Researcher: The target is a tRNA_anti-like protein from a Saprospiraceae bacterium, possibly one domain of it. The binder is a nanobody of 112 residues. Both are numbered sequentially along the chains shown.
Target sequence: MKKILTFGLLIALLAGIYGYFQWNKPHKDTSKISADVVLDANDLLHAFESDESKANTQYLDKVIKVNGIIKQVENNESGKITLILATDGEMSSITCNFEPPAAKGLTQLRQGQQISIKGLCSGALMDDLMGNTVVLDRCSLAQK
Starting nanobody: EVQLVESGGGLVQAGGSLRLSCVASGIDLSENDLAWYRQPPGNERDWVATIIKKGTVYADSVKGRFTVSRDNAKNTLYLQMNSLEPEDTATYYCWDFQTDIWGQGTLVTVSS

Modelled complex:
């Protein structure tokens, strides 16, 4: 009885700690992290289109400062915002995901506006039907 | 006083071409990010293209058909529209990002 109760309490504590970290992940946005790489939206997309394996070596899990033109602003539930940056190719883009702290103020941005964004490169989604996009996560606004 | 004046709109047949002009006064277009937008009848303004120092970016719906250029000596922004479709019918506006100033617009009507 006492050993079962102690084991159960330990499991509940570990599950609570795990759940807290998953829910509140202490992931700061990239606003205070120096960019590893700086480039334009077209150059980033073209790198992945040319040679995805090489582009992953260069950019995956790197903090990237990307300069581009806003094609679309998507307001997601829970205060998350996705900015889609235009690229040369049809149905191609850079997808920039902002978590709630960094997402404030972004709803006032306009299609066609030039912007600089810093984010963690999660790789690319390459699809003949849906198009090609490079995904940046934990994004923040950056200085030009 | 900052002012943008669009011109060159009119009636054109589908498949035709038209060139719009946007003449600026009170600002130097060579240093600013500039854009074309359009407002179809009864709809919101849609982005068409943006020109910056590094180049020009187009909305997907106009890529390959529209070309933006500028003439810094005339302080004028151009929109060359080719292969026009009825869906291109709209009032076209130029916009300066830095001043947030819009022109009065010029109407383009594309008939089938």
């Amino acid at each position: 009885m006492k050993k079962i109760l102690t084991f159960g309490l330990l499991i509940a504590l570990l599950a609570g700690i795990y759940g807290y970290f998953q829910w509140n992940k202490p992931h700061k946005d990239t606003s205070k992290i120096s960019a590893d790489v700086v480039l334009d939206a077209n150059d980033l997309l073209h790198a992945f289109e040319s040679d995805e394996s090489k582009a992953n070596t260069q950019y995956l899990d790197k903090v990237i400062k990307v300069n581009g033109i806003i094609k679309q602003v998507e307001n997601n539930e829970s205060g998350k915002i996705t900015l889609i940056l235009a690229t040369d190719g049809e149905m191609s883009s850079i997808t920039c995901n902002f978590e709630p702290p960094a997402a404030k103020g972004l709803t006032q941005l306009r299609q066609g506006q030039q912007i600089s964004i810093k984010g963690l490169c999660s790789g690319a989604l390459m699809d003949d039907l849906m198009g090609n996009t490079v995904v940046l996560d934990r994004c923040s606004l950056a200085q030009k | 006083e900052v002012q943008l004046v669009e011109s060159g709109g009119g009636l054109v047949q589908a498949g035709g071409s038209l060139r719009l002009s946007c003449v600026a006064s009170g600002i130097d277009l060579s240093e600013n990010d500039l854009a074309w937008y359009r407002q179809p009848p009864g709809n919101e303004r849609d982005w068409v293209a943006t020109i910056i120092k590094k180049g020009t970016v187009y909305a997907d719906s106009v890529k390959g058909r529209f070309t933006v250029s500028r003439d810094n000596a005339k302080n004028t922004l151009y929109l060359q529209m080719n292969s026009l479709e009825p869906e291109d019918t709209a009032t076209y506006y130029c916009w300066d990002f830095q001043t947030d100033i819009w022109g009065q617009g010029t109407l383009v009507t594309v008939s089938s």
How does the starting design sit?

Modeller: Everything here, structures and binding outcomes alike, is computed rather than measured. In the model, the nanobody lies across the target's strand residues G112, Q113 and Q114, next to I69 and K71 on other strand segments. CDR2 supplies much of the contact: T50 packs on the target's I69 and G112 and H-bonds to the backbone of G112, I52 packs on I69 and Q114, V57 packs on I69, and K54 forms a salt bridge with D40. In CDR3, W95 packs on the target's R110, F97 packs on Q113, and D100 forms a salt bridge with R110. Framework residues join in too. Y37 packs on R110 and Q111 and H-bonds to the backbone of Q111, W47 packs on I69, K71, Q111 and G112, D60 pairs with K71, and K63 H-bonds to the backbone of the loop T87 to G89. This is the current lead.

Researcher: Take two CDR2 swaps together, I52T and G55R. How does that mutant do?

Modeller: With I52T and G55R, predicted binding is essentially unchanged, so the current lead stays. Binder I52 packs on the target's I69 and Q114, while T52 keeps only Q114. G55 has no steady contact, but R55 forms a salt bridge with D40, and K54 loses its own. One positive charge seems to stand in for another, which may be why the total barely moves.

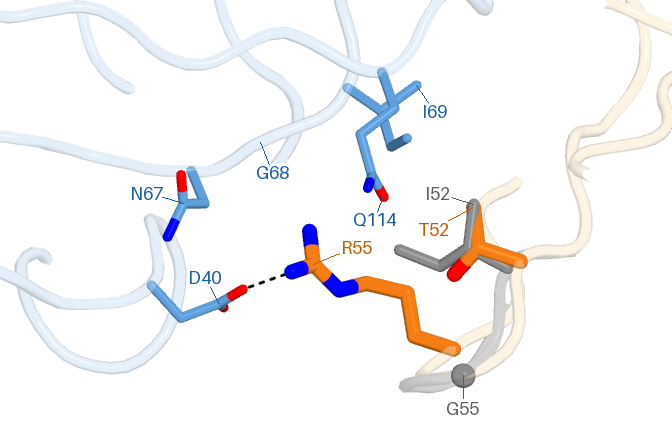
Close-up of I52T and G55R, with the old side chains in gray, the new ones in orange and target residues including D40, I69 and Q114 in blue. Each close-up shows one of several predicted models, with close polar atoms joined by dashes; the text follows the consensus of the predictions, so the two can differ.

Researcher: Back on the current lead, what about D28I in CDR1 with G55S in CDR2?

Modeller: D28I plus G55S ranks lower, and the lead is kept. Neither D28 nor G55 has a steady target contact beforehand, and the model offers no placement of the mutant firm enough to read new ones. The contacts therefore don't explain the drop, and the pair can't be separated here.

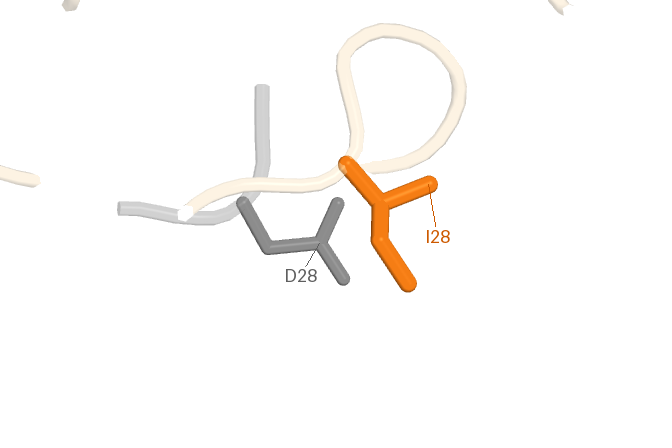
Close-up of D28I, where no target residue is close enough to be drawn.

Researcher: Next, K54H in CDR2 and F97W in CDR3.

Modeller: The K54H and F97W mutant ranks far lower, leaving the lead in place. Binder K54 has a salt bridge with the target's D40, and F97 packs on Q113. The mutant's pose is too uncertain to show what replaces them. Histidine is mostly uncharged at neutral pH, so a weaker pull on D40 may contribute, but the loss could equally come from F97W.

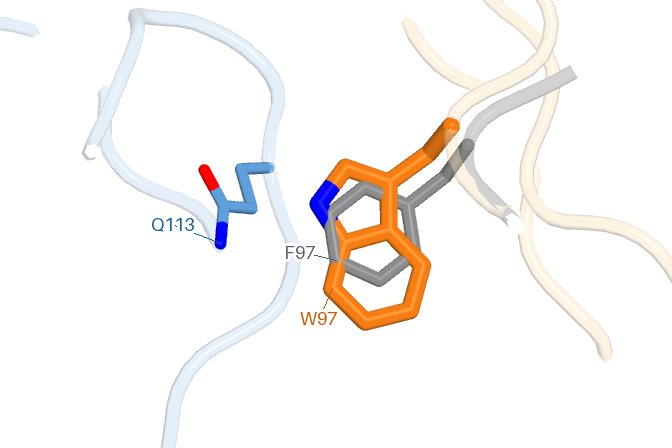
Close-up of F97W beside the target's Q113.

Researcher: And G55S alone?

Modeller: G55S by itself ranks lower, so it isn't carried forward. G55 sits in CDR2 without a steady target contact, and the mutant has no reliable pose. Nothing in the contacts accounts for the result. It does show that G55S is unfavorable here even without D28I.

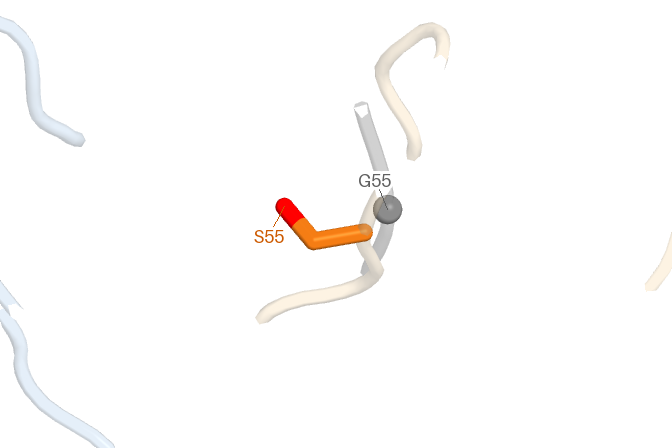
Close-up of G55S, with no target residue near enough to be drawn.

Researcher: Now four swaps at once: D33E in CDR1, K54Y and V57P in CDR2, and D100S in CDR3.

Modeller: Predicted binding is greatly reduced for D33E, K54Y, V57P and D100S together, and the lead is unchanged. In the lead, D33 only grazes the target's Q114 and K144, K54 pairs with D40, V57 packs on I69, and D100 pairs with R110. The mutant can't be placed with confidence. Tyrosine and serine carry no charge at neutral pH, so both salt bridges are probably lost, though no single swap can be blamed.

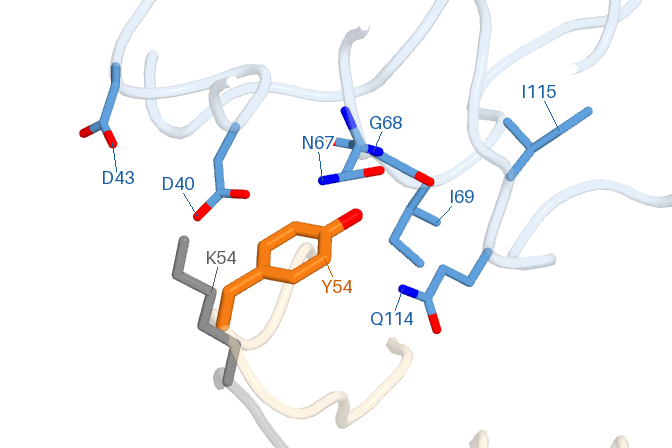
Close-up of K54Y near target residues including D40, D43 and I69.

Researcher: What if position 54 keeps its positive charge, as K54R, alongside F97Y?

Modeller: K54R with F97Y ranks lower, and the lead holds. Arginine could in principle still pair with the target's D40, and tyrosine is still aromatic where F97 packs on Q113. The model gives no trustworthy pose, however, so neither contact can be confirmed. Keeping charge and aromaticity is evidently not enough in this pair, and the contacts don't say why.

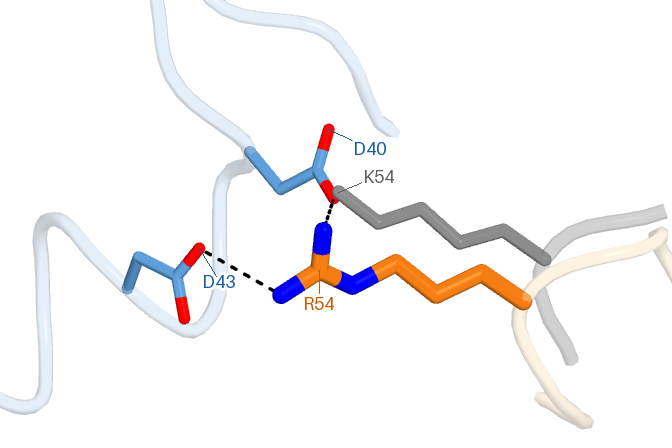
Close-up of K54R near the target's D40 and D43.

Researcher: T50M is a single swap in CDR2. How does it fare?

Modeller: T50M ranks far lower, and here the blame falls on one residue. In the lead, T50 packs on the target's I69 and G112, and its side chain H-bonds to the backbone of G112. The mutant has no dependable pose, but methionine is larger than threonine, and that bulk may not fit against G112. The lead keeps T50.

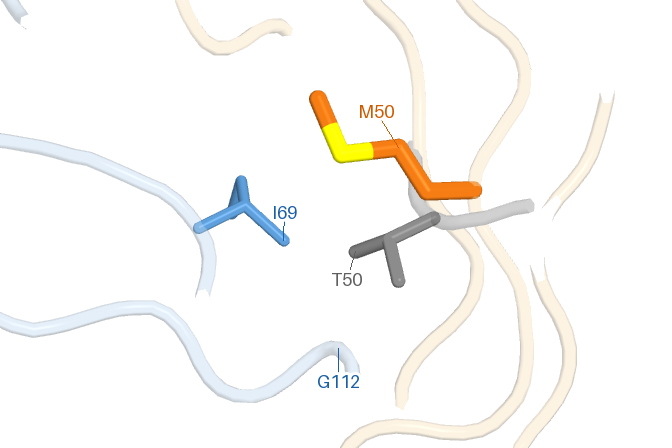
Close-up of T50M with the target's I69 and G112.

Researcher: Then D33N, T50Y, F97L and D100E, all in one mutant.

Modeller: D33N, T50Y, F97L and D100E together leave predicted binding much reduced, so the lead stays. T50 again loses its place against the target's I69 and G112, this time to a much bigger side chain, which may be part of the trouble. D100E keeps the negative charge that faces R110, and F97L keeps a nonpolar side chain near Q113. With no confident pose and four swaps, the causes can't be divided.

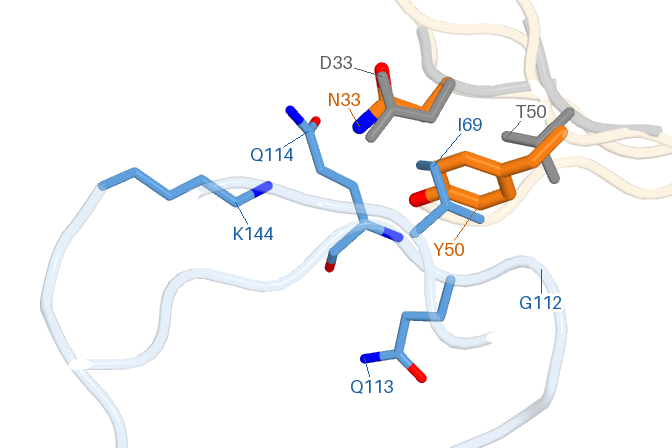
Close-up of T50Y and D33N laid onto the earlier design's pose, with target residues including I69, G112 and Q114.

Researcher: W95R changes a single CDR3 residue. What does it do?

Modeller: W95R ranks far lower and is dropped. Binder W95 packs on the target's R110 in the lead. The mutant's own contacts can't be read with confidence, but the swap brings a positive charge toward an arginine that is already positive, so repulsion is a likely reason.

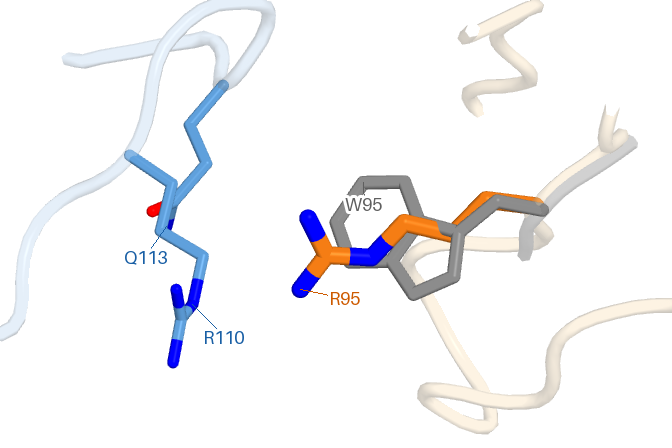
Close-up of W95R near the target's R110 and Q113.

Researcher: Another group: D33S in CDR1, I52L and V57S in CDR2, F97M in CDR3.

Modeller: That mutant, D33S, I52L, V57S and F97M, ranks far lower, and the lead remains. In the lead, I52 and V57 both pack on the target's I69, with I52 also on Q114, while F97 packs on Q113 and D33 only brushes Q114 and K144. No reliable pose shows what survives. Polar V57S may suit nonpolar I69 less well, but its share of the loss is unknown.

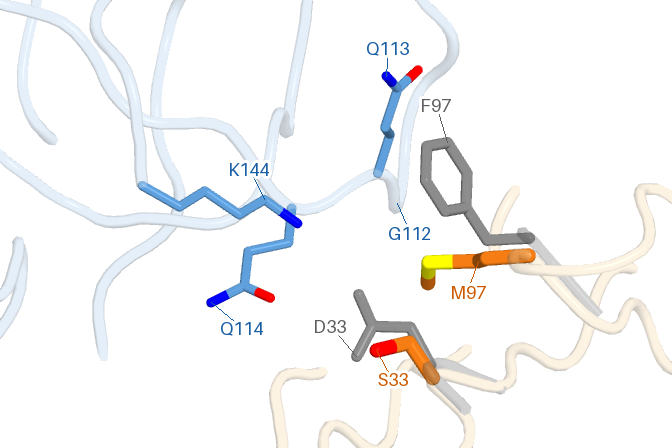
Close-up of F97M and D33S laid onto the earlier design's pose, with the target's G112, Q113, Q114 and K144.

Researcher: What about glutamine at two positions, D33Q and T50Q?

Modeller: D33Q plus T50Q ranks far lower, with no change to the lead. Glutamine at 50 could still H-bond, yet it is larger than the threonine that packs on the target's I69 and G112. Size is thus a possible reason again. D33Q also removes a negative charge near K144, and without a confident pose the two effects stay tangled.

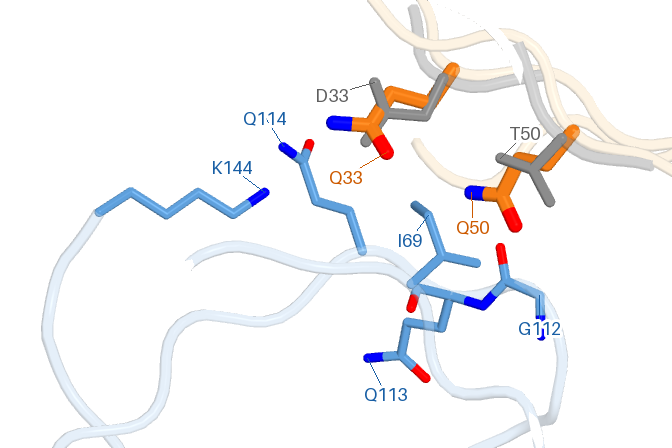
Close-up of T50Q and D33Q laid onto the earlier design's pose, with target residues including I69, G112, Q114 and K144.

Researcher: Now S30G in CDR1 with D100W in CDR3.

Modeller: S30G with D100W ranks higher, and this mutant becomes the current lead. Position 30 has no steady target contact before or after. D100 gives up its salt bridge with the target's R110, and W100 only skims Q108 and R110. Elsewhere, binder D33 gains an H-bond to Q114 and F97 now also packs on G112. Those gains may outweigh the lost salt bridge, but the pair leaves open which swap matters.

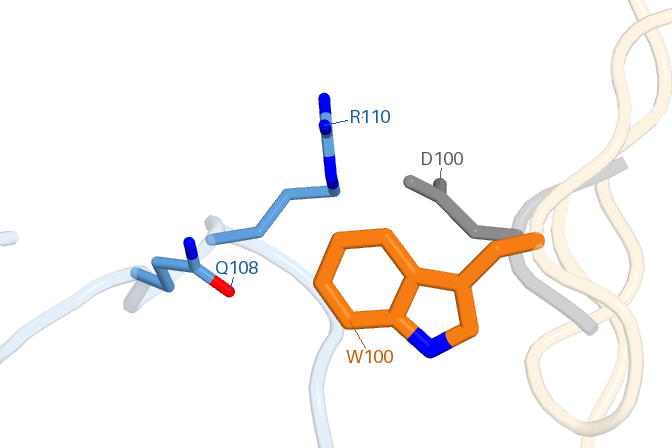
Close-up of D100W near the target's Q108 and R110.

Researcher: On this new lead, with G30 and W100 in place, how does G55S do alone?

Modeller: G55S ranks far lower on this background, so G55 stays. As before, the glycine has no steady target contact and the mutant has no dependable pose. The contacts offer no explanation.

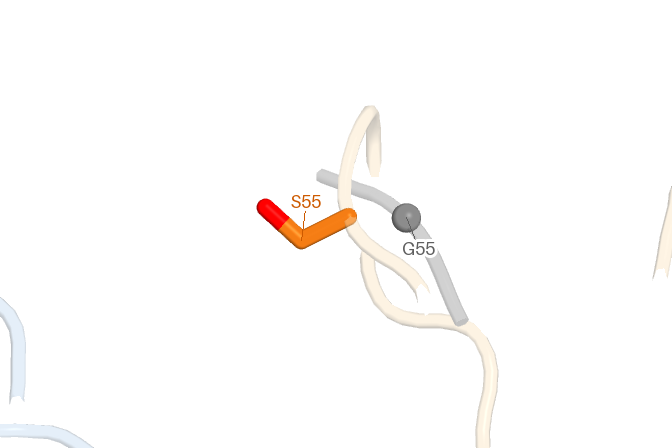
Close-up of G55S on the lead carrying S30G and D100W, with no target residue near enough to be drawn.

Researcher: And V57A, also in CDR2?

Modeller: V57A ranks higher, and as a lone swap it earns the credit. It joins S30G and D100W in the current lead. Both V57 and A57 pack on the target's I69, and binder D60 now packs on K71 as well. A smaller nonpolar side chain seems to be enough against I69.

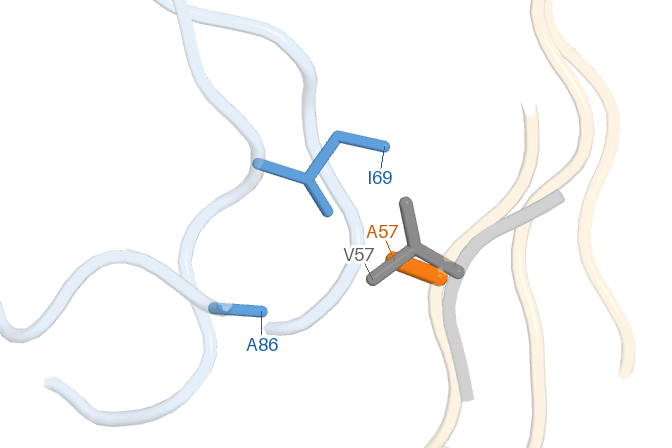
Close-up of V57A near the target's I69 and A86.

Researcher: From there, D33S, T56I, A57E and F97L together?

Modeller: D33S, T56I, A57E and F97L cut predicted binding sharply, and the lead is retained. Before the swaps, D33 H-bonds to the target's Q114, T56 lightly meets D88, A57 packs on I69, and F97 packs on R110, G112 and Q113. The mutant's pose is unreliable. Glutamate puts a charge where A57 meets nonpolar I69, a plausible cost, though three other swaps share the result.

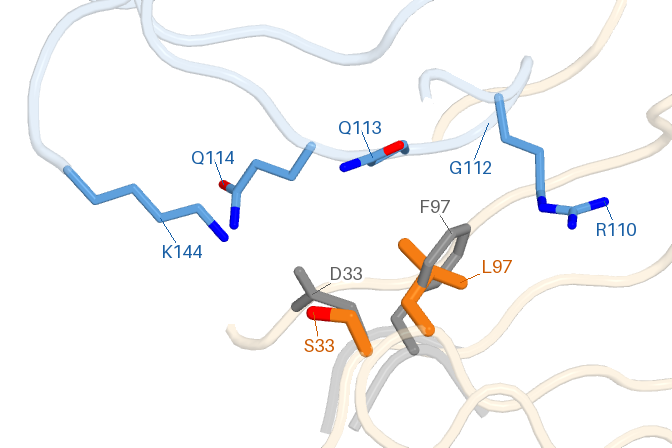
Close-up of F97L and D33S laid onto the earlier design's pose, with target residues including R110, G112, Q113 and Q114.

Researcher: Now L29I in CDR1, G55S in CDR2, and F97Q with W100D in CDR3.

Modeller: L29I, G55S, F97Q and W100D together rank higher, and all four enter the current lead, returning position 100 to aspartate. Q97 leaves the target's R110 and G112 but packs on Q113 and Q114 and H-bonds to the backbone of Q114. S55 lightly touches N42 and I69, D100 only grazes R110, and I29 has no steady contact. Binder W95 shifts its packing from R110 to Q113, while D33 trades its H-bond to Q114 for packing. D60 loses its packing on K71. A polar side chain at 97 may suit this glutamine-rich strand, but no swap is isolated.

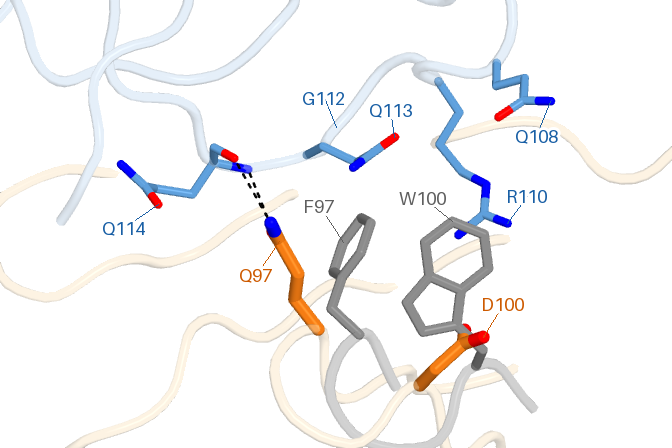
Close-up of F97Q and W100D near target residues including R110, Q113 and Q114.

Researcher: On that lead, try D33N, I52L, S55F and A57W.

Modeller: The D33N, I52L, S55F and A57W mutant ranks far lower, so none is kept. Several contacts actually grow: N33 still packs on the target's Q114 and adds an H-bond to the backbone of G112, W57 packs on A86 as well as I69, and D100 regains a salt bridge with R110. Against that, L52 loses I69 and F55 has no steady contact. This tally doesn't explain so large a drop.

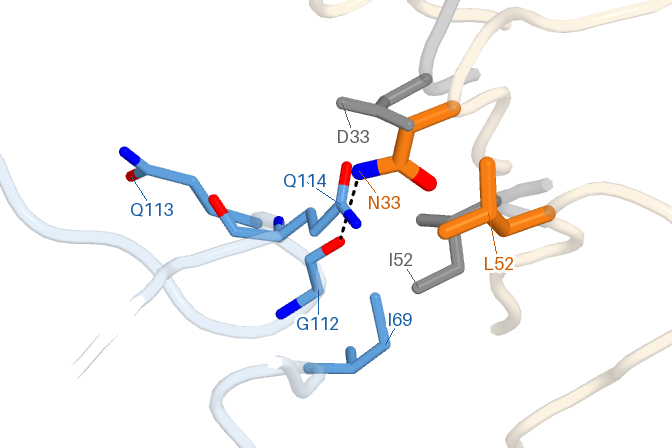
Close-up of D33N and I52L near the target's I69, G112, Q113 and Q114.

Researcher: And D33I, T56S, W95M and D100A?

Modeller: Predicted binding is far weaker with D33I, T56S, W95M and D100A, and the lead stands. I33 still packs on the target's Q114, but M95 loses W95's packing on Q113 and merely touches R110. S56 and A100 lose the light contacts their predecessors have with I69 and R110, and T50 no longer packs on G112. Losing the broad aromatic ring at 95 may hurt, though the swaps come as a set.

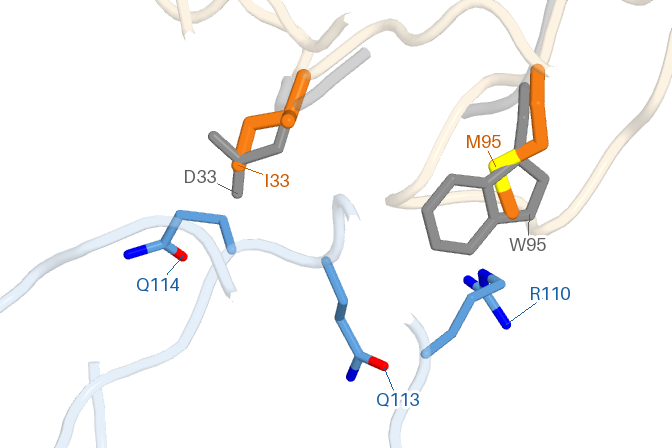
Close-up of D33I and W95M near the target's R110, Q113 and Q114.

Researcher: Which design is best overall, and how does it compare with the start?

Modeller: The best is the lead that just held its place. It carries L29I, S30G, G55S, V57A and F97Q, with D100 as in the start. It ranks far higher than the starting design, and its modelled interface is confident.
Final nanobody: EVQLVESGGGLVQAGGSLRLSCVASGIDIGENDLAWYRQPPGNERDWVATIIKKSTAYADSVKGRFTVSRDNAKNTLYLQMNSLEPEDTATYYCWDQQTDIWGQGTLVTVSS

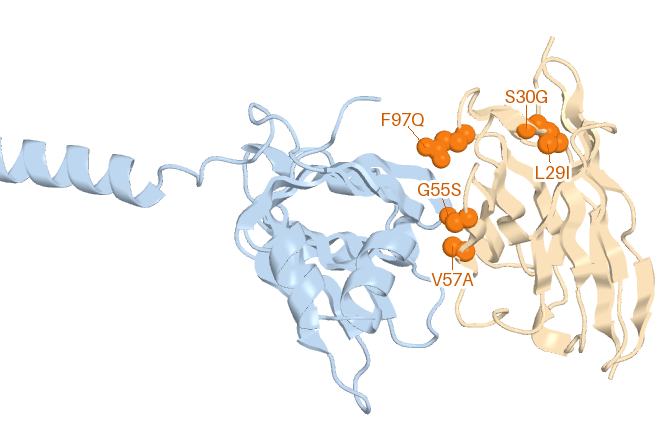
The whole final complex, with the target in pale blue, the binder in pale orange and the side chains that differ from the start as orange spheres.

Researcher: So what does this target want from a binder?

Modeller: The predictions favor a compact CDR2 against the target's I69 and G112. Binder position 50 wants threonine, small and able to H-bond to the backbone of G112: T50M fails alone, and the larger Y and Q fail in groups. Position 57 favors a small nonpolar side chain. V57A helps alone, while P, S, E and W all appear in losing groups. Isoleucine at 52 packs on I69 and Q114. Threonine there is tolerated alongside G55R, and leucine appears only in losing sets.

In CDR3, position 95 favors tryptophan. Arginine fails alone and should be avoided near R110, and methionine fares badly in a group. At 97, glutamine reaches Q113 and Q114 in the best design, whereas W, Y, L and M appear only in losing mutants. None of these was tested alone, so that preference is tentative. So is keeping D33, whose replacements all lose in company.

Charge needs care. K54 can pair with D40, but that contact is absent from the final interface, and H, Y and R were tried only with other swaps. Position 100 is unsettled, since both tryptophan and a return to aspartate occur in improved mutants. G55S warns against judging a swap on one background: it loses alone twice, then sits in a winning group. Finally, the framework contacts from Y37, W47, D60 and K63 persist throughout the final model and were never altered, so keeping them is the cautious choice.